Researcher: The target is a YdhG-like domain-containing protein from Shewanella: MDDVSPITQHIADIRLLSPSLAEVARDLRLLIFAVAQQAAIPVTEEIKYGGILFSTTKPFCGIFAYQQHVSLEFSAGASFQDAYSLLEGKGKFRRHIKIFSNGDISNETLQKKLTDYIGQALKLTL

The starting design is an 85-residue minibinder: NLKEIIRIKFAVLNAMHDLSHETGYFFNMDVFYDEKKGKLIVQVKIANPTKEVYRKIEKIAEKMAKLLSKFGDVEIQIINEEPEQ

A model of the two together, with the target as the first chain:
Amino acid sequence: MDDVSPITQHIADIRLLSPSLAEVARDLRLLIFAVAQQAAIPVTEEIKYGGILFSTTKPFCGIFAYQQHVSLEFSAGASFQDAYSLLEGKGKFRRHIKIFSNGDISNETLQKKLTDYIGQALKLTL
Amino acid sequence: NLKEIIRIKFAVLNAMHDLSHETGYFFNMDVFYDEKKGKLIVQVKIANPTKEVYRKIEKIAEKMAKLLSKFGDVEIQIINEEPEQ
């Protein structure tokens, strides 16, 4: 009988590091599920590779907490239309966006931009 | 000291994830306490690393084990396993 899920425990660990970054991770997670629900696409989550990994039939994004920011990472981000110039990274496939505080994630304009990137990630898994 | 252990855990996770970006390899890592051994475990699971990648993992794990050693005995486990798809 499990008292706490691995996801809940991971966010609790982030909270010990930084309450602000834990709120970022929680809010990003909620946003990912909200976008997936709006698109009627089932999404699973698991602790993997040191973060929270999200999958449809295959992984498409993840949340990775650092000491001073949380990275929202996209498995196929190199294929995105980067209309807002927020994507960072030099790898062949992976791109990420850094979120530095819960104040940033509360910003409605940023949430709309992130929704667009998450939507692109989900569509590429279809 | 829970906060400091968590900070070091995330330092391990961050360094290994950055190495994943550098090398293109995917691997799982964790830092946990093994009650039966009475030791802190720094565990890394990776499939068929090259010698160069293995040595880089080893170097990071050893550095982080040294930081953790003030909290108790530490064991490093580098396990050759297939990553999940």

How does it sit?

Modeller: Mainly along its first helix, with binder Phe10 nestled among target His10, Asp13, Ile14, Leu17 and Ala65. Further along, binder Asn14, His17, Asp18, Ser20 and His21 form hydrogen bonds, and the following loop and strand lie against target Tyr49. All structures and effects on binding here are computed, not measured.

Researcher: Call the best design so far the parent. What does A11V, in the first helix, do to it?

Modeller: It is predicted to diminish binding sharply. Binder Ala11 only grazes target Gln67, and the mutant has no reliable placement. Valine is bulkier and less suited to helices, either of which may matter.

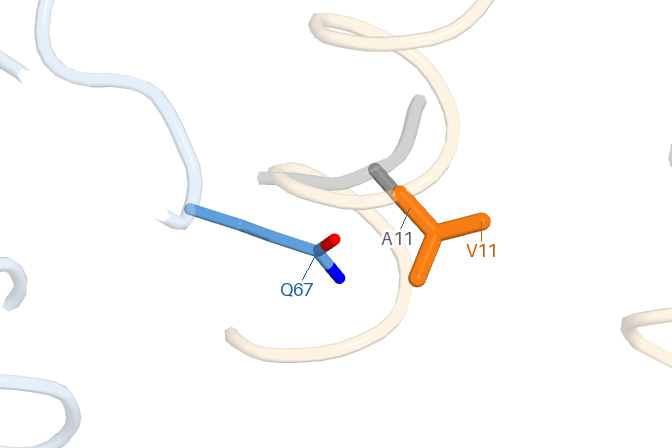
A11V beside target Gln67, with the old side chain gray, the new one orange and target residues blue. In every panel, a dashed line is a polar contact in that particular model; some don't hold up in repeat predictions, and the text doesn't count them.

Researcher: And D18P, two turns along?

Modeller: Predicted binding is greatly reduced. Binder Asp18 hydrogen-bonds to target Tyr66, whereas the mutant's position is uncertain. Proline's side chain cannot make that bond and probably distorts the helix too.

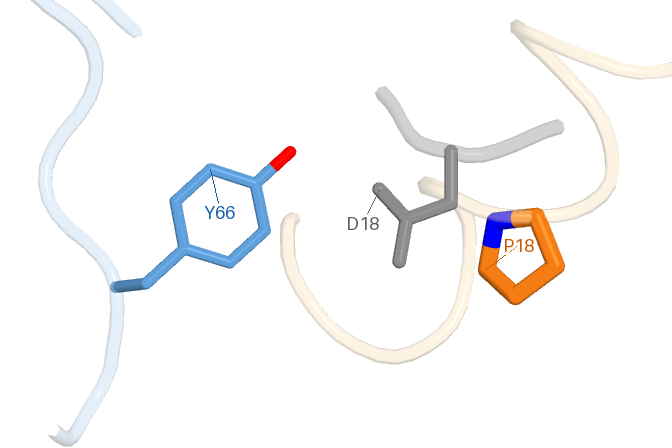
D18P laid onto the parent's pose, with target Tyr66.

Researcher: What about K9Q, in the same helix?

Modeller: It is a much poorer predicted binder. Binder Lys9 forms a salt bridge with target Asp13, while neutral glutamine holds no lasting contact, suggesting that the charge matters. Binder Ile6 also shifts from target Leu16 to Leu17.

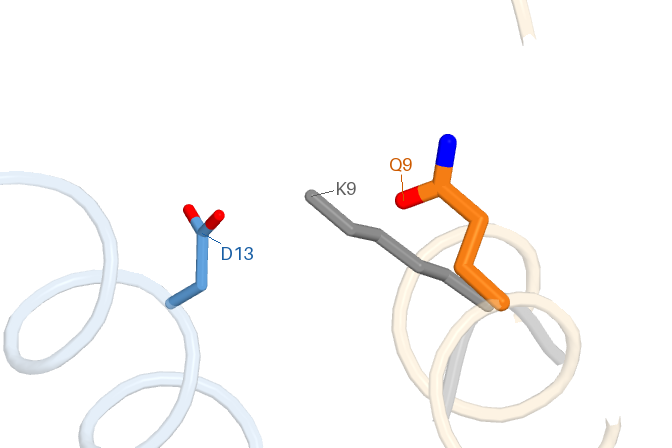
K9Q with target Asp13.

Researcher: Back at position 18, how does D18I fare?

Modeller: Predicted affinity decreases steeply. Isoleucine loses the bond to target Tyr66 and finds no steady partner, and binder Asn14 loses its bond to the backbone of target Ala65. With proline also costly, the aspartate's hydrogen bond looks important in itself.

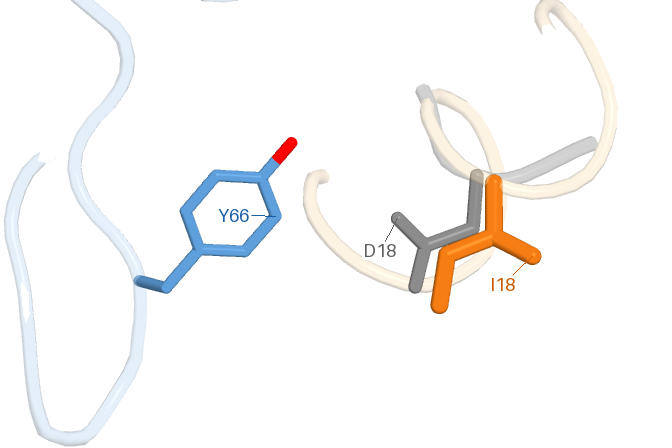
D18I with target Tyr66.

Researcher: And I6R, early in that helix?

Modeller: This swap is predicted to diminish binding greatly. Binder Ile6 rests against target Asp13 and Leu16, and with arginine no dependable arrangement emerges. Despite the nearby aspartate, the spot may need a compact hydrophobic group.

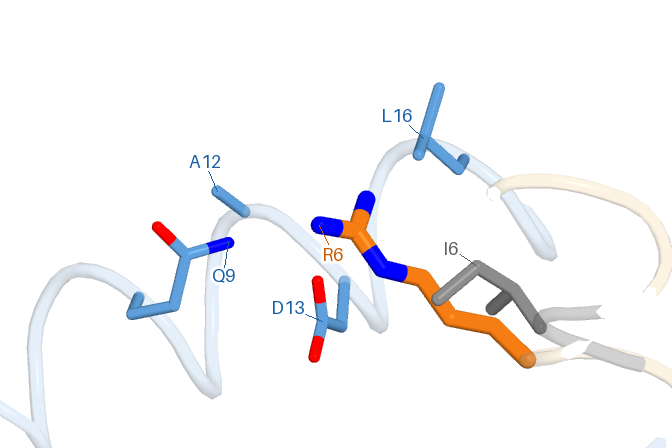
I6R laid onto the parent's pose, with target Gln9, Ala12, Asp13 and Leu16.

Researcher: What does F26Y do, in the loop after the helix?

Modeller: Predicted binding is essentially unchanged, so the parent stays. Either ring lies against target Tyr49 and Arg94, and the added hydroxyl gains no hydrogen bond to the target.

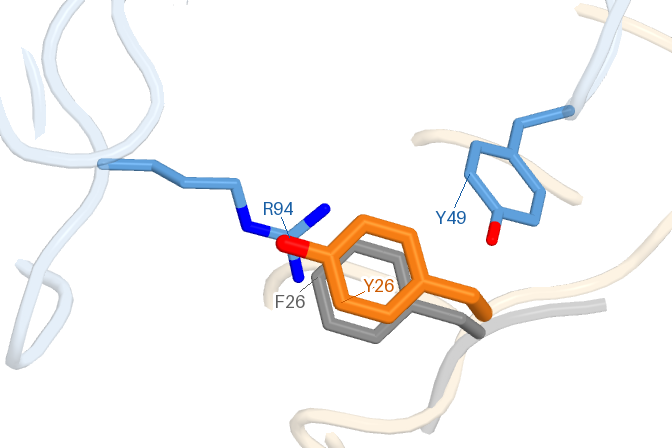
F26Y with target Tyr49 and Arg94.

Researcher: And next door, F27W?

Modeller: That mutant is a poorer predicted binder. Both side chains merely brush target Tyr49, and binder Asn28 gains contact with target Lys48. These contacts don't explain the decline.

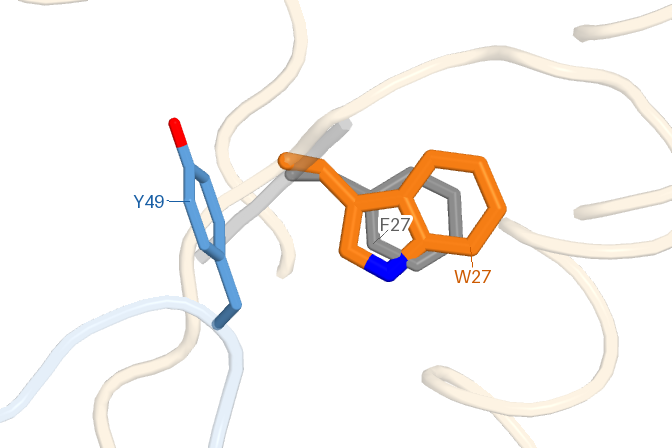
F27W with target Tyr49.

Researcher: How about I6Y, back on the helix?

Modeller: Predicted affinity decreases sharply. Isoleucine's fit against target Asp13 and Leu16 gives way to an uncertain complex. Tyrosine and arginine are both longer and more polar, so size or polarity could account for both results.

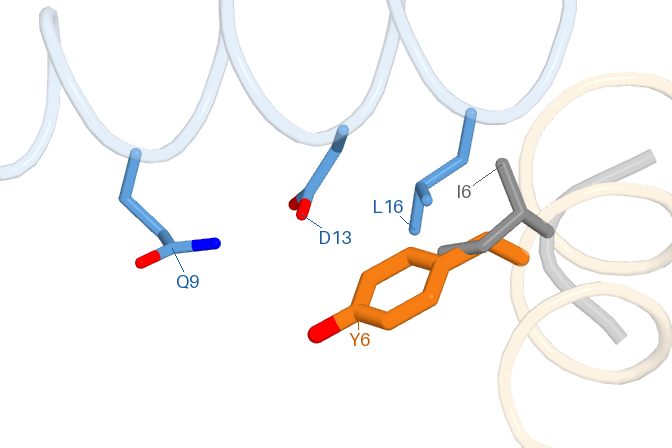
I6Y with target Gln9, Asp13 and Leu16.

Researcher: What happens with N14L, in mid-helix?

Modeller: Predicted binding is much reduced. Binder Asn14 hydrogen-bonds to the backbone of target Ala65 and leans on target Tyr66. Leucine is similar in size but lacks the amide, which may be why the mutant cannot be placed reliably.

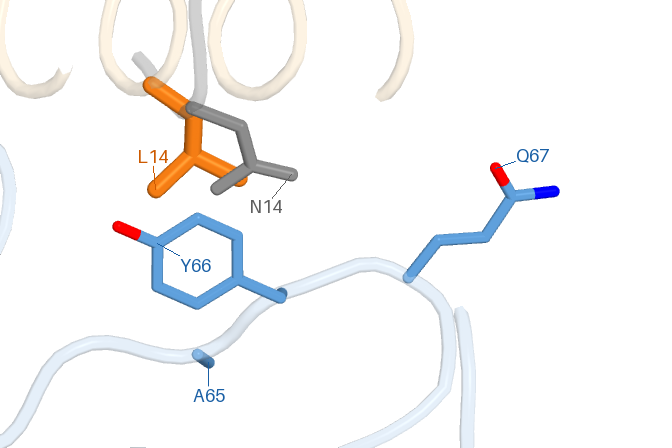
N14L with target Ala65, Tyr66 and Gln67.

Researcher: And F10Y, a turn earlier?

Modeller: It is a far poorer predicted binder. Binder Phe10 fills the patch formed by target His10, Asp13, Ile14, Leu17 and Ala65, while the mutant has no trustworthy fit. That partly hydrophobic site probably lacks room or a well-placed partner for a hydroxyl.

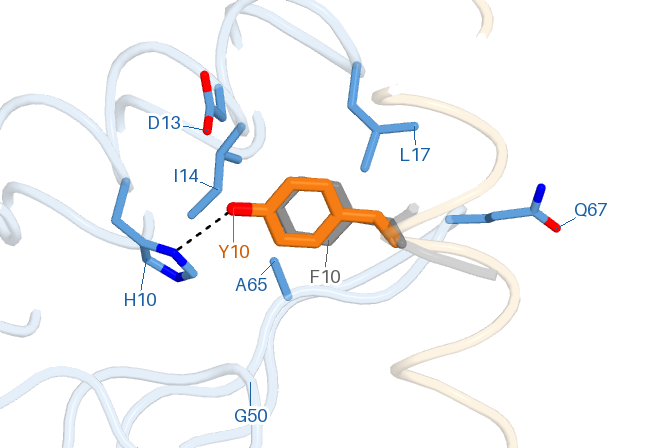
F10Y with target His10, Asp13, Ile14, Leu17, Gly50, Ala65 and Gln67.

Researcher: What about K3F, near the start of the helix?

Modeller: Predicted affinity stays about level, and the swap is not kept. Lysine skims target Leu16 and phenylalanine settles against it, but extra packing at this edge apparently adds little.

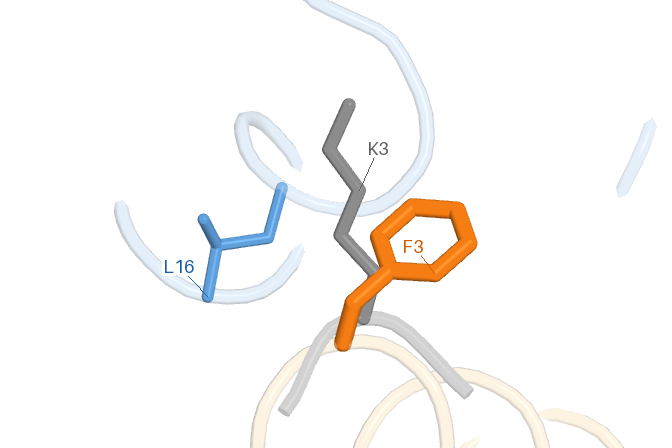
K3F with target Leu16.

Researcher: And S20T, toward the other end?

Modeller: It is predicted to diminish binding substantially. Binder Ser20 hydrogen-bonds to target Arg94 through both backbone and side chain, whereas threonine only grazes target Arg94 and Tyr66. Binder Leu13 and His17 gain contact with that tyrosine, but binder Leu2, Lys9 and Phe10 lose their interactions with target Leu16, Asp13 and His10, respectively. The extra methyl may tilt the whole helix.

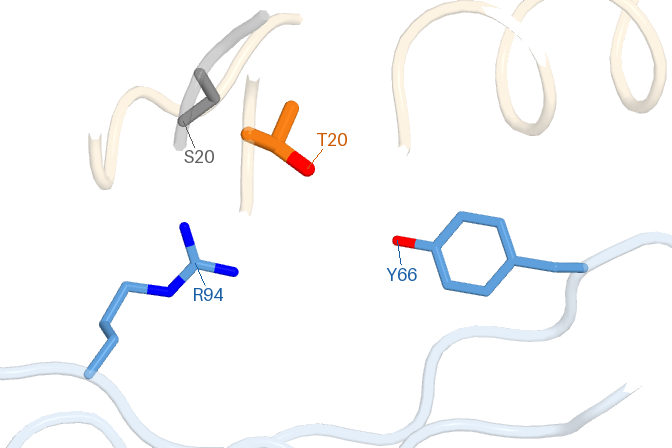
S20T with target Tyr66 and Arg94.

Researcher: How does N14R compare with the parent?

Modeller: Predicted binding is greatly reduced. Arginine still lies against target Tyr66 but loses the bond to target Ala65, and binder Asp18 loses its bond to Tyr66. Together with N14L, this suggests the position needs a short polar side chain.

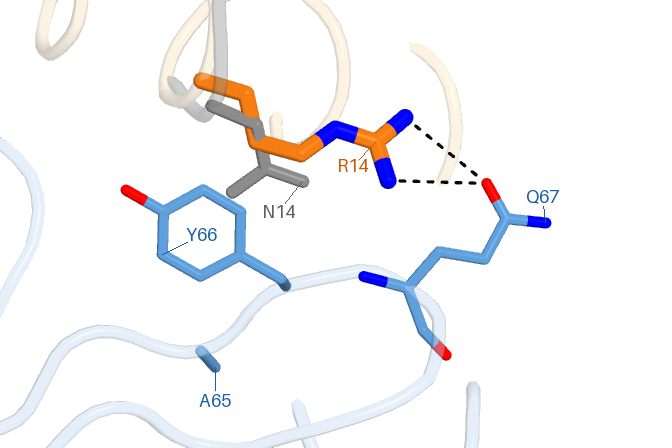
N14R with target Ala65, Tyr66 and Gln67.

Researcher: What does F27I do in the loop?

Modeller: Predicted binding is greatly improved, and this mutant becomes the parent. Isoleucine, like phenylalanine, only brushes target Tyr49. Binder Phe26 loses contact with target Arg94, and binder Asn28 gains contact with target Lys48, as it also does in F27W, so the contacts don't explain the gain. Perhaps a smaller, branched side chain lets the loop settle better than either aromatic does.

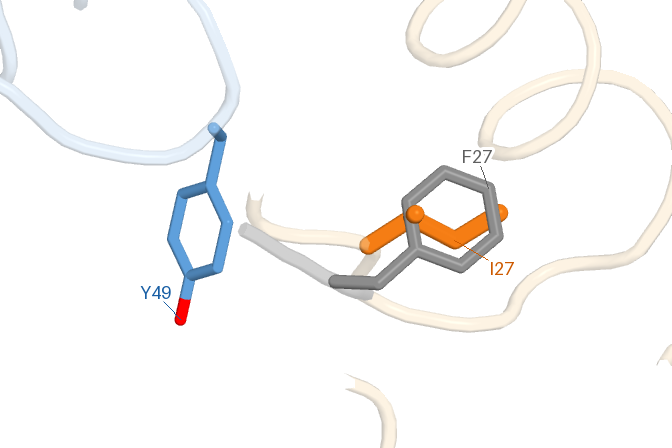
F27I with target Tyr49.

Researcher: And M29P, in the first strand of that parent?

Modeller: It is predicted to boost binding and is carried forward alongside F27I. Methionine lies against target Tyr49, and proline keeps that contact while adding target Gly50. Its compact ring may fit this target loop more closely, or stiffen the binder's backbone in a useful shape.

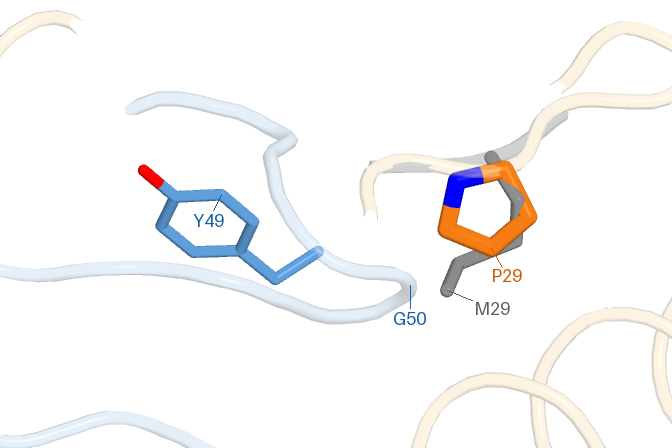
M29P with target Tyr49 and Gly50.

Researcher: With both in place, what about F26L in the loop?

Modeller: Predicted binding is about unchanged, so the parent keeps phenylalanine. Both side chains rest on target Tyr49, suggesting this contact needs no aromatic ring.

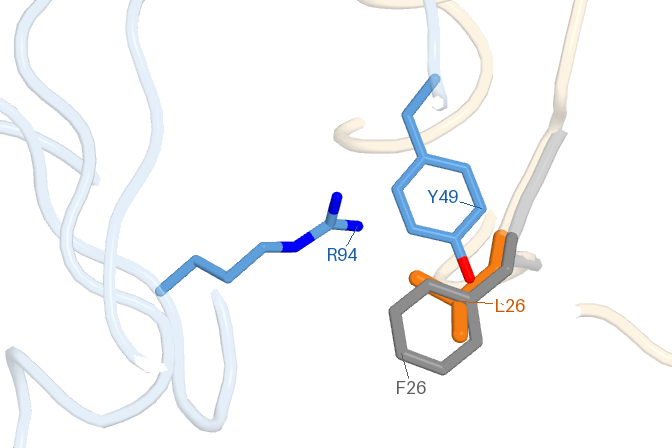
F26L with target Tyr49 and Arg94.

Researcher: Which design is best overall?

Modeller: The one carrying F27I and M29P, a far better predicted binder than the start: NLKEIIRIKFAVLNAMHDLSHETGYFINPDVFYDEKKGKLIVQVKIANPTKEVYRKIEKIAEKMAKLLSKFGDVEIQIINEEPEQ

Its interface is modelled with confidence. It also shows binder His17 hydrogen-bonding to the backbone of target Tyr49, and binder Glu84 forming a salt bridge with target Lys48, though near the like-charged target Glu46.

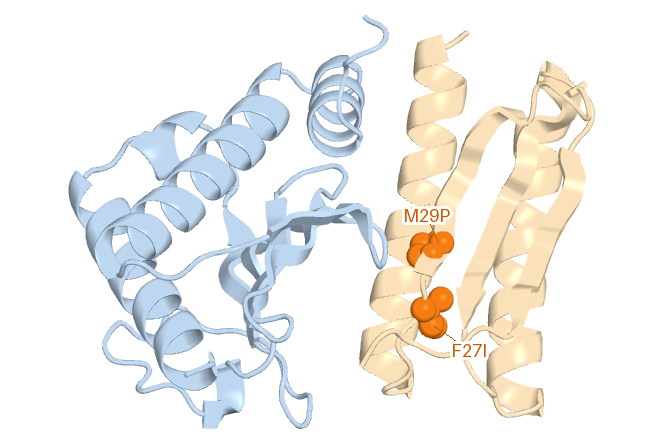
The whole final complex, with the target pale blue, the binder pale orange and the side chains from F27I and M29P as orange spheres.

Researcher: So what does this target want from a binder?

Modeller: The predictions favor a helix with closely fitted hydrophobic groups: compact Ile6 against the target's helix, and the plain ring of Phe10 by target Ile14 and Leu17. Position 11 does better small, and position 9 with a positive charge facing target Asp13. Short polar side chains follow, with binder Asn14, Asp18 and Ser20 bonding to target Ala65, Tyr66 and Arg94, respectively. Binder His17 and His21 bond to target Glu73, though no swap tests them.

Around target Tyr49, the predictions favor isoleucine at binder position 27 and proline at 29, while 26 accepts phenylalanine, tyrosine or leucine. They argue against aromatics at 27, extra bulk at 6, 10, 11 or 20, proline at 18, and giving up the helix's salt bridge or hydrogen bonds.